The target is glutamyl-tRNA amidotransferase from the Patescibacteria group.

Target sequence: MLHEDIQTDLKAALEAGDDTRLSVLRDIKSAITNELVSEGIDTDETLPDEDVQAVIARLAKQRKESIAEFQAGGRDDLVKKEQKELEILENYLPEPMSESELEKLVESVIADVGAEDMSDMGHVMGKAMEEVGPATDGNTVKNIVQEKLSQ

Starting minibinder sequence: MSEAARFFIRSLERGTPNRRILRRAAEVMPEPPTEEEIEEEIEEIVEEAFSPENPDIARALGGIDPETLEEEARRALEEALARARRRAR

Folding the sequences together gives this model.
């Protein structure tokens, strides 16, 4: 479904002459193909929606990383280009859990496992990551867990 | 060393090469790099990343070998050149 939507949107971007969307969609298509090859699946096959979302989330994370580096280097022109591509990628992803939702999740996991301090970090992280969606940054979850366990 | 290479090398402290940083910064340069300049940039990147003066980068890379980093840099710079040539048409 989502794999087919990417192919349809790529054709639409080409016909519309939307160069930014075309570039992003080509990156998604290439990453889907690489994922099929790495799993030993025929490239004519369809990648399941959850796997397509994981690919797109990885590409979005790469844009967030480049934005951070270009911001630190004062290259706002490059930041703007990366932000446009990030927006396109994020339109294919579900809404990430908000920070307040993540805090509540982490508190619940801490209570469920009986975690008391940083020695429980790995157990809390393992359980929390089972429950977050593909759009949620694992580093954000990690920071929240560290903050809660350090109190 | 080019600005693009400096962005890329600084980002290596994250522990995983993100060749997109090198490609994006390289593709917007006023003049696209020649193949000779690409080879020189790759050599400078590898030398700087594995320099004894930069032990934090080597530690962050976690045993990624120089040939892997060279391949990542080459892919980024060659794609940047290819994109620059497509825009010039």
């Amino acid at each position: 479904m989502l794999h087919e939507d990417i192919q349809t949107d790529l054709k639409a971007a080409l016909e519309a002459g939307d160069d930014t969307r075309l570039s992003v969609l080509r990156d998604i298509k290439s990453a889907i193909t690489n994922e099929l090859v790495s799993e030993g699946i025929d490239t004519d096959e369809t990648l399941p929606d959850e796997d397509v979302q994981a690919v797109i989330a990885r590409l979005a994370k790469q844009r967030k990383e480049s934005i951070a580096e270009f911001q630190a280097g004062g290259r706002d022109d490059l930041v703007k280009k990366e932000q446009k591509e990030l927006e396109i990628l994020e339109n294919y992803l579900p809404e990430p859990m908000s920070e307040s939702e993540l805090e509540k999740l982490v508190e619940s996991v801490i209570a469920d496992v009986g975690a008391e301090d940083m020695s429980d970090m790995g157990h809390v992280m393992g359980k929390a990551m089972e429950e977050v969606g593909p759009a949620t940054d694992g580093n954000t979850v990690k920071n929240i867990v560290q903050e809660k366990l350090s109190q | 060393m080019s600005e693009a290479a400096r962005f890329f090398i600084r980002s290596l402290e994250r522990g995983t090469p993100n060749r997109r940083i090198l490609r994006r910064a390289a593709e917007v340069m006023p003049e696209p790099p020649t193949e000779e300049e690409i080879e020189e940039e790759i050599e400078e990147i590898v030398e700087e990343a594995f320099s004894p003066e930069n032990p934090d980068i080597a530690r962050a890379l976690g045993g990624i070998d120089p040939e892997t980093l060279e391949e990542e840099a080459r892919r980024a710079l060659e794609e940047a050149l290819a994109r620059a040539r497509r825009r010039a048409r």

All structures and binding effects described here are computed predictions, not measurements.

## Step 1: Position 3

What does E3Q, in the binder's first helix, do to the starting design?

Result: It is predicted to be severely damaging. E3 forms a salt bridge with target R75, and the glutamine variant cannot be placed reliably on the target. Losing the charge may be responsible.

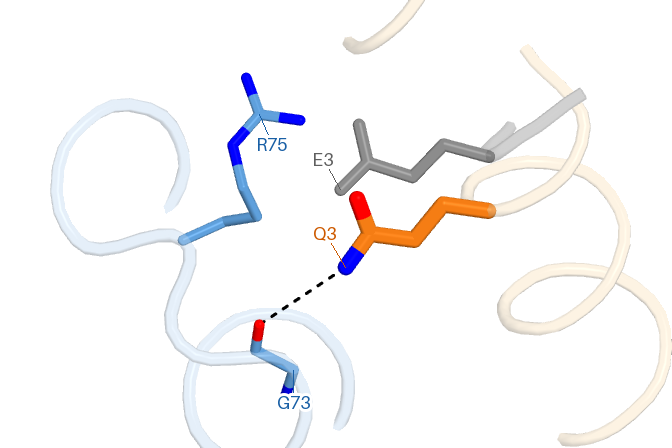
E3Q near target G73 and R75, with the old side chain gray, the new orange and target residues blue. The close-ups each come from a single predicted structure, whose polar contacts are dashed; the text follows the consensus of the predictions, so the two can differ.

## Step 2: Positions 3 and 14

How do E3V and R14G, both in helix 1, fare together?

Result: Heavy damage is predicted. Neither valine nor glycine can keep the salt bridges to target R75 and E69, and glycine may also loosen the helix.

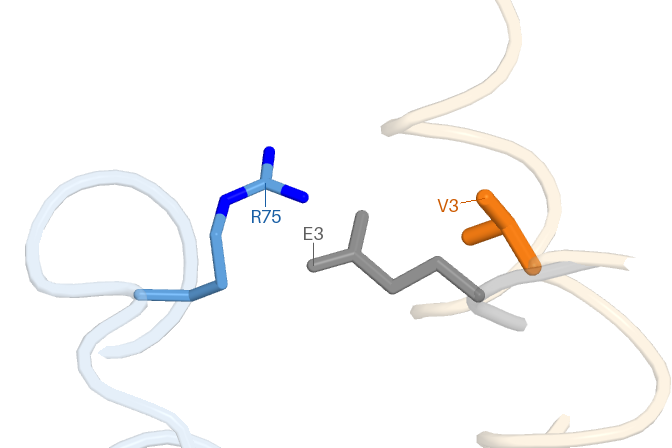
E3V overlaid on the earlier pose, beside target R75.

## Step 3: A shorter acid

What about E3D, which keeps the charge?

Result: This too is predicted to be very damaging. Aspartate is one carbon shorter and may reach target R75 poorly, though the modelled complex is too uncertain to confirm that.

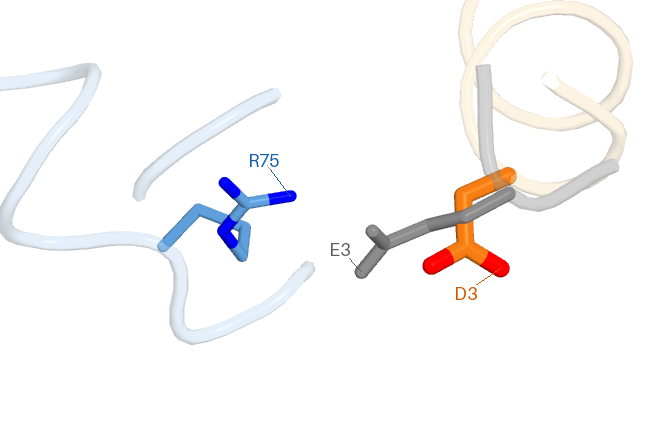
E3D beside target R75.

## Step 4: Position 21

Moving to helix 2, what follows from I21T?

Result: The prediction is strongly damaging. I21 rests against target S66, E69 and F70, a patch that smaller, more polar threonine probably covers less well.

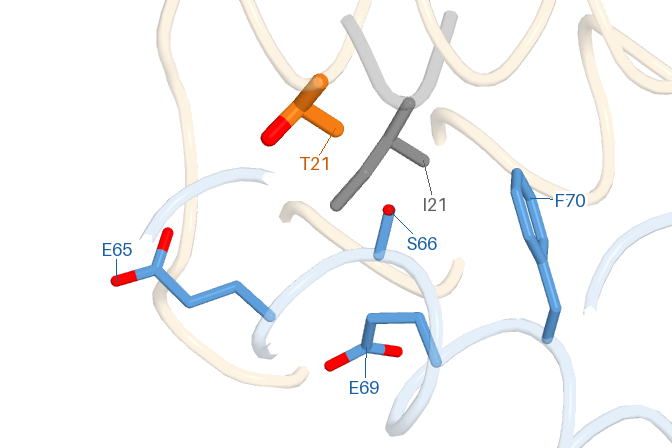
I21T overlaid near target S66, E69 and F70.

## Step 5: Along helix 2

How does the binder respond to R20K, I21A and V28E?

Result: The trio is predicted to be highly damaging. Lysine keeps the charge that pairs R20 with target D27, E82 and E85. However, alanine removes most of I21's packing surface, and glutamate puts a charge where V28 meets target L78. Any of the three could contribute.

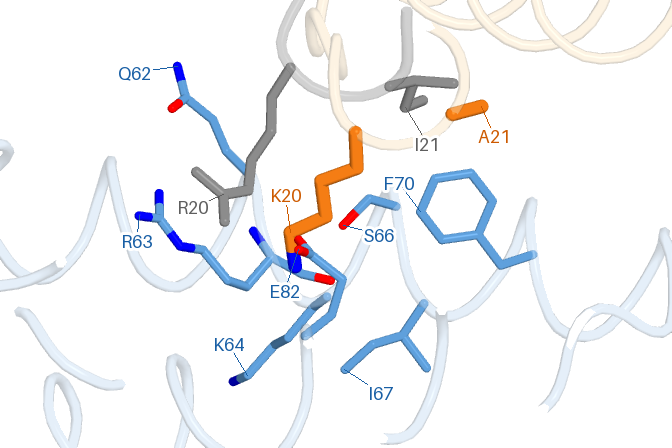
R20K and I21A overlaid near target R63, S66, F70 and E82.

## Step 6: Charge and size

What if those positions take R20E, I21V and V28I instead?

Result: Severe damage is again predicted. The two hydrophobic substitutions are conservative, while R20E puts an acid where arginine meets three target acids. Repulsion is plausible, but is not tested separately.

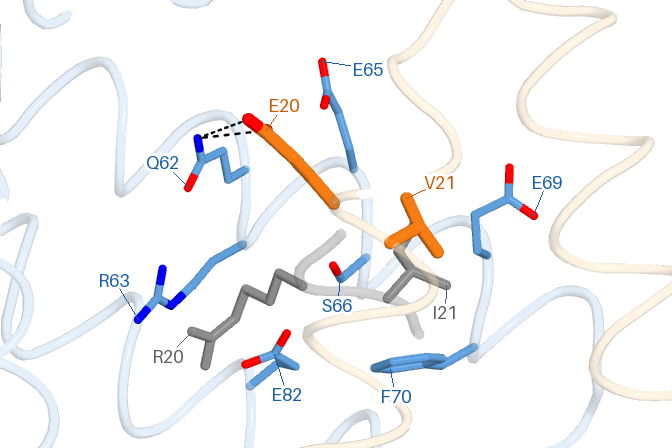
R20E and I21V near target R63, F70 and E82.

## Step 7: Around the loop

What comes of R14E, N18G and R20L, spanning the loop between helices 1 and 2?

Result: They are predicted to be very damaging, leaving no dependable binding arrangement. Glutamate may repel target E69, glycine lacks the side chain with which N18 hydrogen-bonds to target E65 and the Q62 backbone, and leucine cannot form R20's salt bridges.

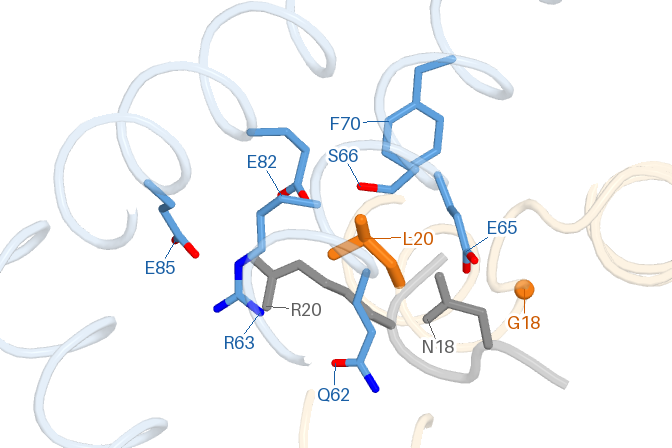
R20L and N18G overlaid near target Q62, E65 and E82.

## Step 8: Positions 24 and 83

How does R24H in helix 2 combine with R83Y in helix 5?

Result: The pair is predicted to be heavily damaging. R24 lies against target F70 and L78 and pairs with E82 and E85, while binder R83 pairs with target D27. The new rings may suit either site poorly.

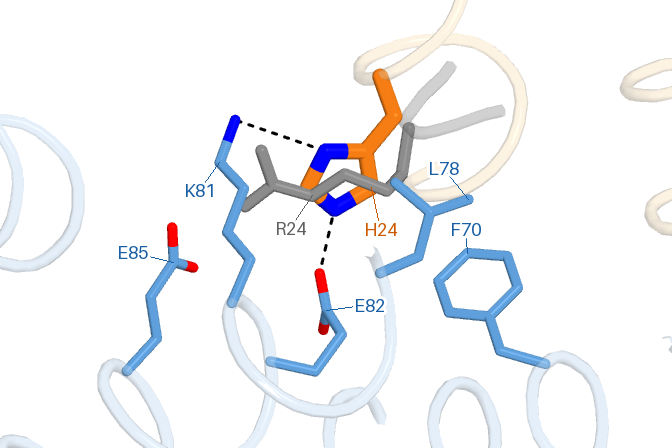
R24H among target F70, L78, E82 and E85.

## Step 9: Position 20

What does R20Y do alone?

Result: It is predicted to be advantageous, and this variant replaces the starting design as the current lead. Arginine makes three salt bridges but sits near the target's positively charged R63. Tyrosine instead hydrogen-bonds to R63 and leans on target Q62. Relieving that repulsion while adding a polar ring may outweigh the lost bridges.

There are costs elsewhere: binder I21 and R24 lose contact with target F70, and R24 also leaves target L78 and comes close to R63.

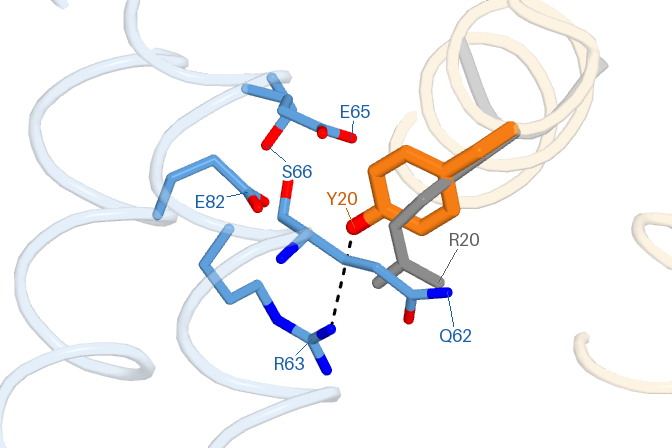
R20Y near target Q62, R63 and E82, with the old binder overlaid on the new pose.

## Step 10: Positions 14 and 24

With Y20 carried forward, what do R14Y and R24M bring?

Result: Together they are predicted to be severely damaging. Salt bridges from R14 to target E69 and from R24 to target E82 and E85 go at once, so neither substitution can be blamed individually.

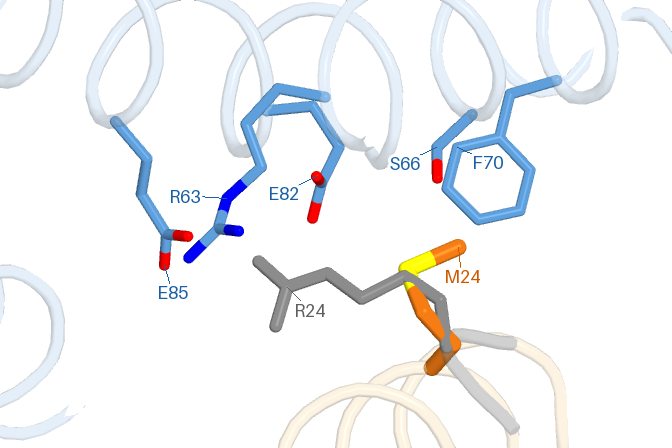
R24M near target R63, F70, E82 and E85.

## Step 11: Position 83

How does the current lead take R83F?

Result: Major damage is predicted. Phenylalanine cannot replace the salt bridge to target D27, which suggests that this site favors a polar partner over a hydrophobic ring.

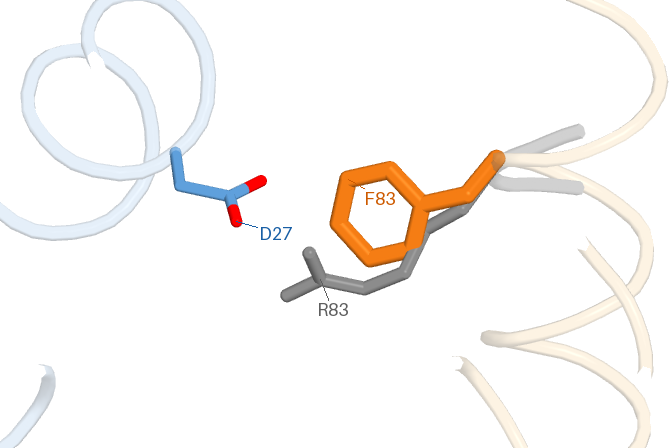
R83F beside target D27.

## Step 12: Larger side chains

What happens with Y20W and I21F?

Result: The combination is predicted to be highly damaging. Y20 fits against target Q62 and R63, and binder I21 against target E65, S66 and E69. Extra bulk may crowd these neighboring sites, although no trustworthy structure emerges to show it.

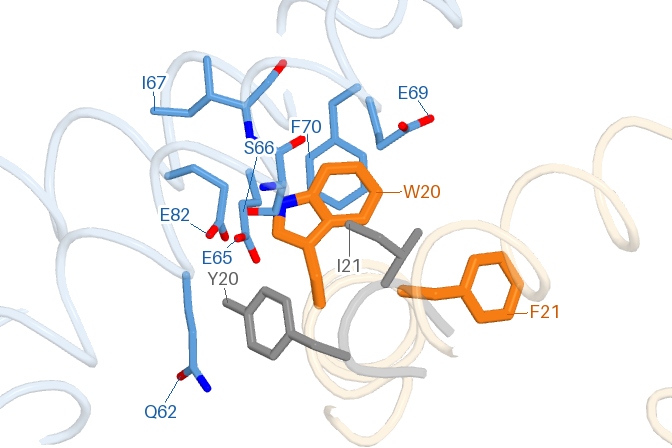
Y20W and I21F overlaid near target Q62, S66 and E69.

## Step 13: Position 24

And R24Y by itself?

Result: It is predicted to be strongly damaging. Tyrosine removes a positive charge near target R63 but gives up the salt bridges to E82 and E85, and its rigid ring may not fit well enough to compensate.

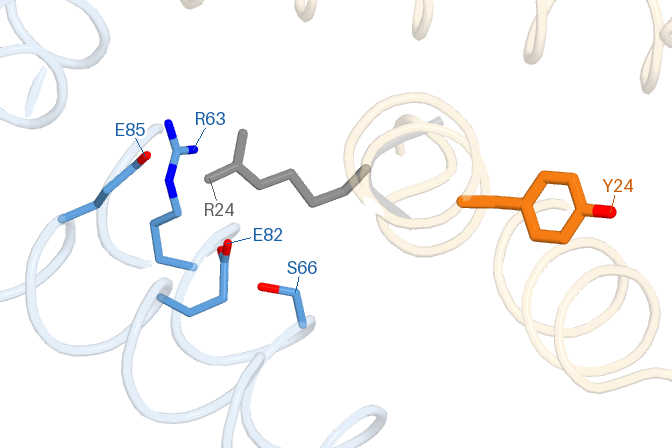
R24Y overlaid near target R63, E82 and E85.

## Step 14: Moving arginines

What is the effect of Y20R and R24A, with M29R in the loop after helix 2?

Result: Severe damage is predicted. The set undoes the favorable tyrosine, removes R24's salt bridges and adds a positive charge where M29 only grazes target R75 and L78. Repulsion from target R63 or R75 may contribute.

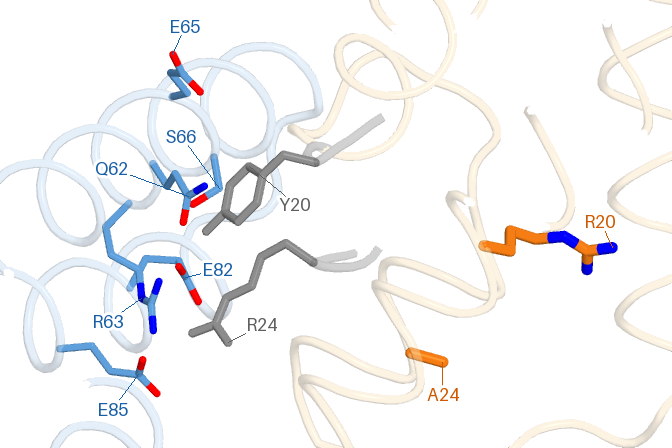
R24A and Y20R overlaid near target Q62, R63 and E82.

## Step 15: Two alanines

What if R24A comes with V28A, and Y20 stays?

Result: This pair is predicted to be advantageous, and both join the current lead. A24 gives up the salt bridges, but escapes the like charge of target R63 and settles against F70. A28 only brushes target L78, where valine contacts both F70 and L78.

Binder R10 gains a salt bridge and a backbone hydrogen bond to target E69, which binder I21 no longer touches, and Y20 now nestles against target R63. Smaller side chains may let the helix seat better, though neither alanine can take sole credit.

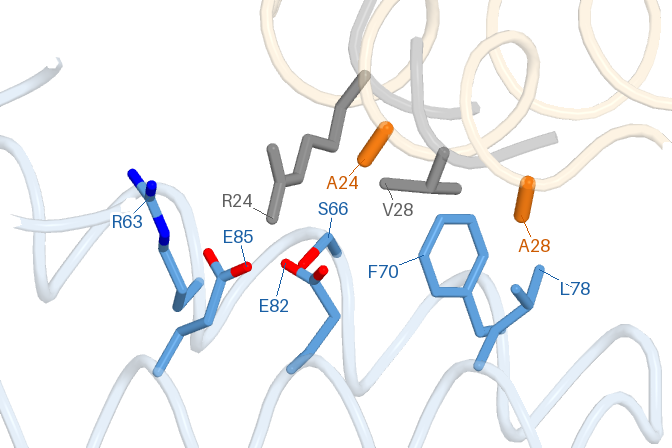
R24A and V28A near target R63, F70, L78 and E82.

## Step 16: Helices 1 and 5

How do E3K and R14Y in helix 1 fare alongside R86K in helix 5?

Result: The prediction is advantageous, and all three enter the current lead. Y14 trades a salt bridge with target E69 for a hydrogen bond to it and packing against E65 and E69. K3 loses the bridge to target R75 and finds no lasting partner, so that bridge is dispensable here. K86, like the arginine it replaces, sits near the target's positive R26.

Binder N18 gains contacts with target Q62. Binder Y20 now touches target D27, but loses its S66 contact and its hydrogen bond to R63.

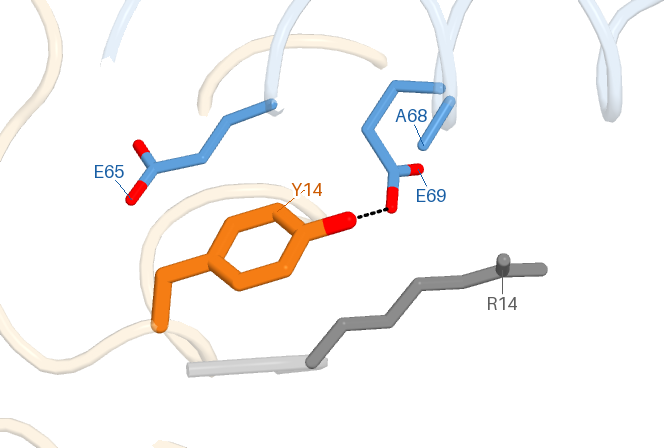
R14Y near target E65, A68 and E69, with the old binder overlaid on the new pose.

## Step 17: Position 14

What does the single reversal Y14R show?

Result: It is predicted to be very damaging, which isolates tyrosine's importance in this background. A ring lying across target E65 and E69 appears to offer more than arginine's charge.

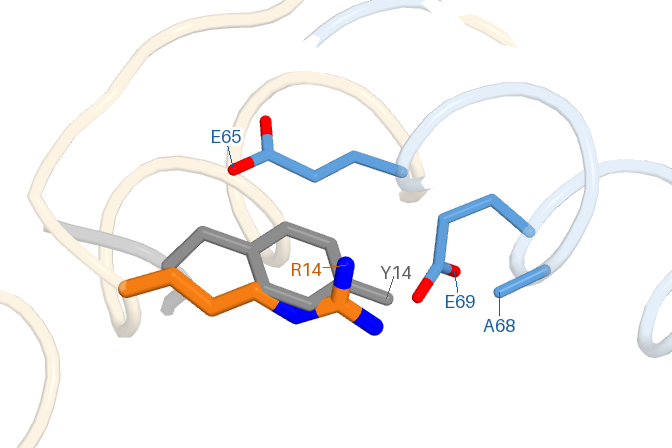
Y14R overlaid near target E65, A68 and E69.

## Step 18: Within helix 2

What do I21L, R23A and A25T do together?

Result: They are predicted to be severely damaging. I21 and A25 both touch target F70, while binder R23 pairs with target D27 despite nearby R63. Altered packing, the lost salt bridge or both could explain the outcome.

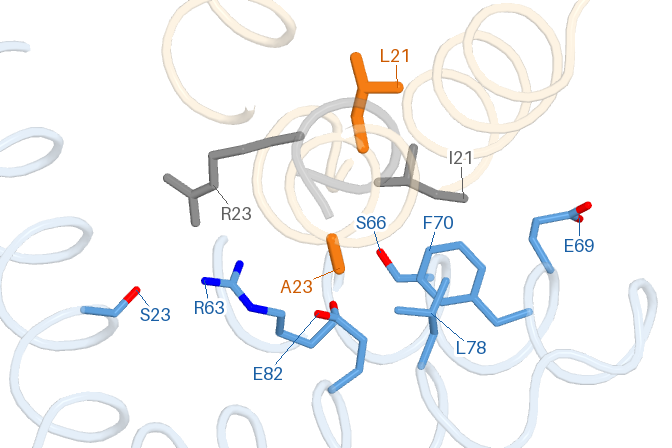
I21L and R23A overlaid near target R63, S66, E69 and F70.

## What the target wants

The best design comes from step 16 and carries E3K, R14Y, R20Y, R24A, V28A and R86K. It is predicted to be far better than the start, with a confidently modelled interface.

Final sequence: MSKAARFFIRSLEYGTPNRYILRAAAEAMPEPPTEEEIEEEIEEIVEEAFSPENPDIARALGGIDPETLEEEARRALEEALARARKRAR

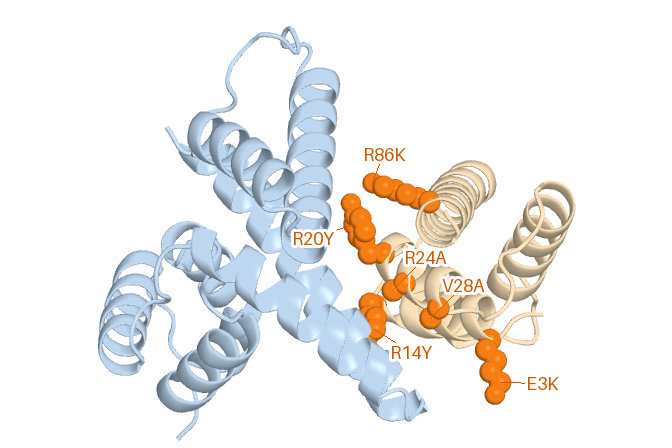
The final complex, with the target pale blue, the binder pale orange and side chains that differ from the start as orange spheres.

The predictions favor a binder that covers the target helix from Q62 to F70. Tyrosine is preferred to arginine at binder position 20, beside target Q62 and R63, and in the final background at position 14, over target E65 and E69. Around target F70, they favor isoleucine at binder position 21 with small alanines at 24 and 25, accompanied by alanine at 28.

Binder F7 adds aromatic packing from target E69 to R75, though it is never varied. Polar contacts complete the interface: binder R10 with target E69, N18 with target Q62 and E65, R23 with target D27, and R83 with target S23.

The predictions argue against threonine at binder position 21, tyrosine at 24 and phenylalanine at 83, and against enlarging 20 and 21 together. Position 3 depends on context: the starting design favors glutamate, while the final one does without it.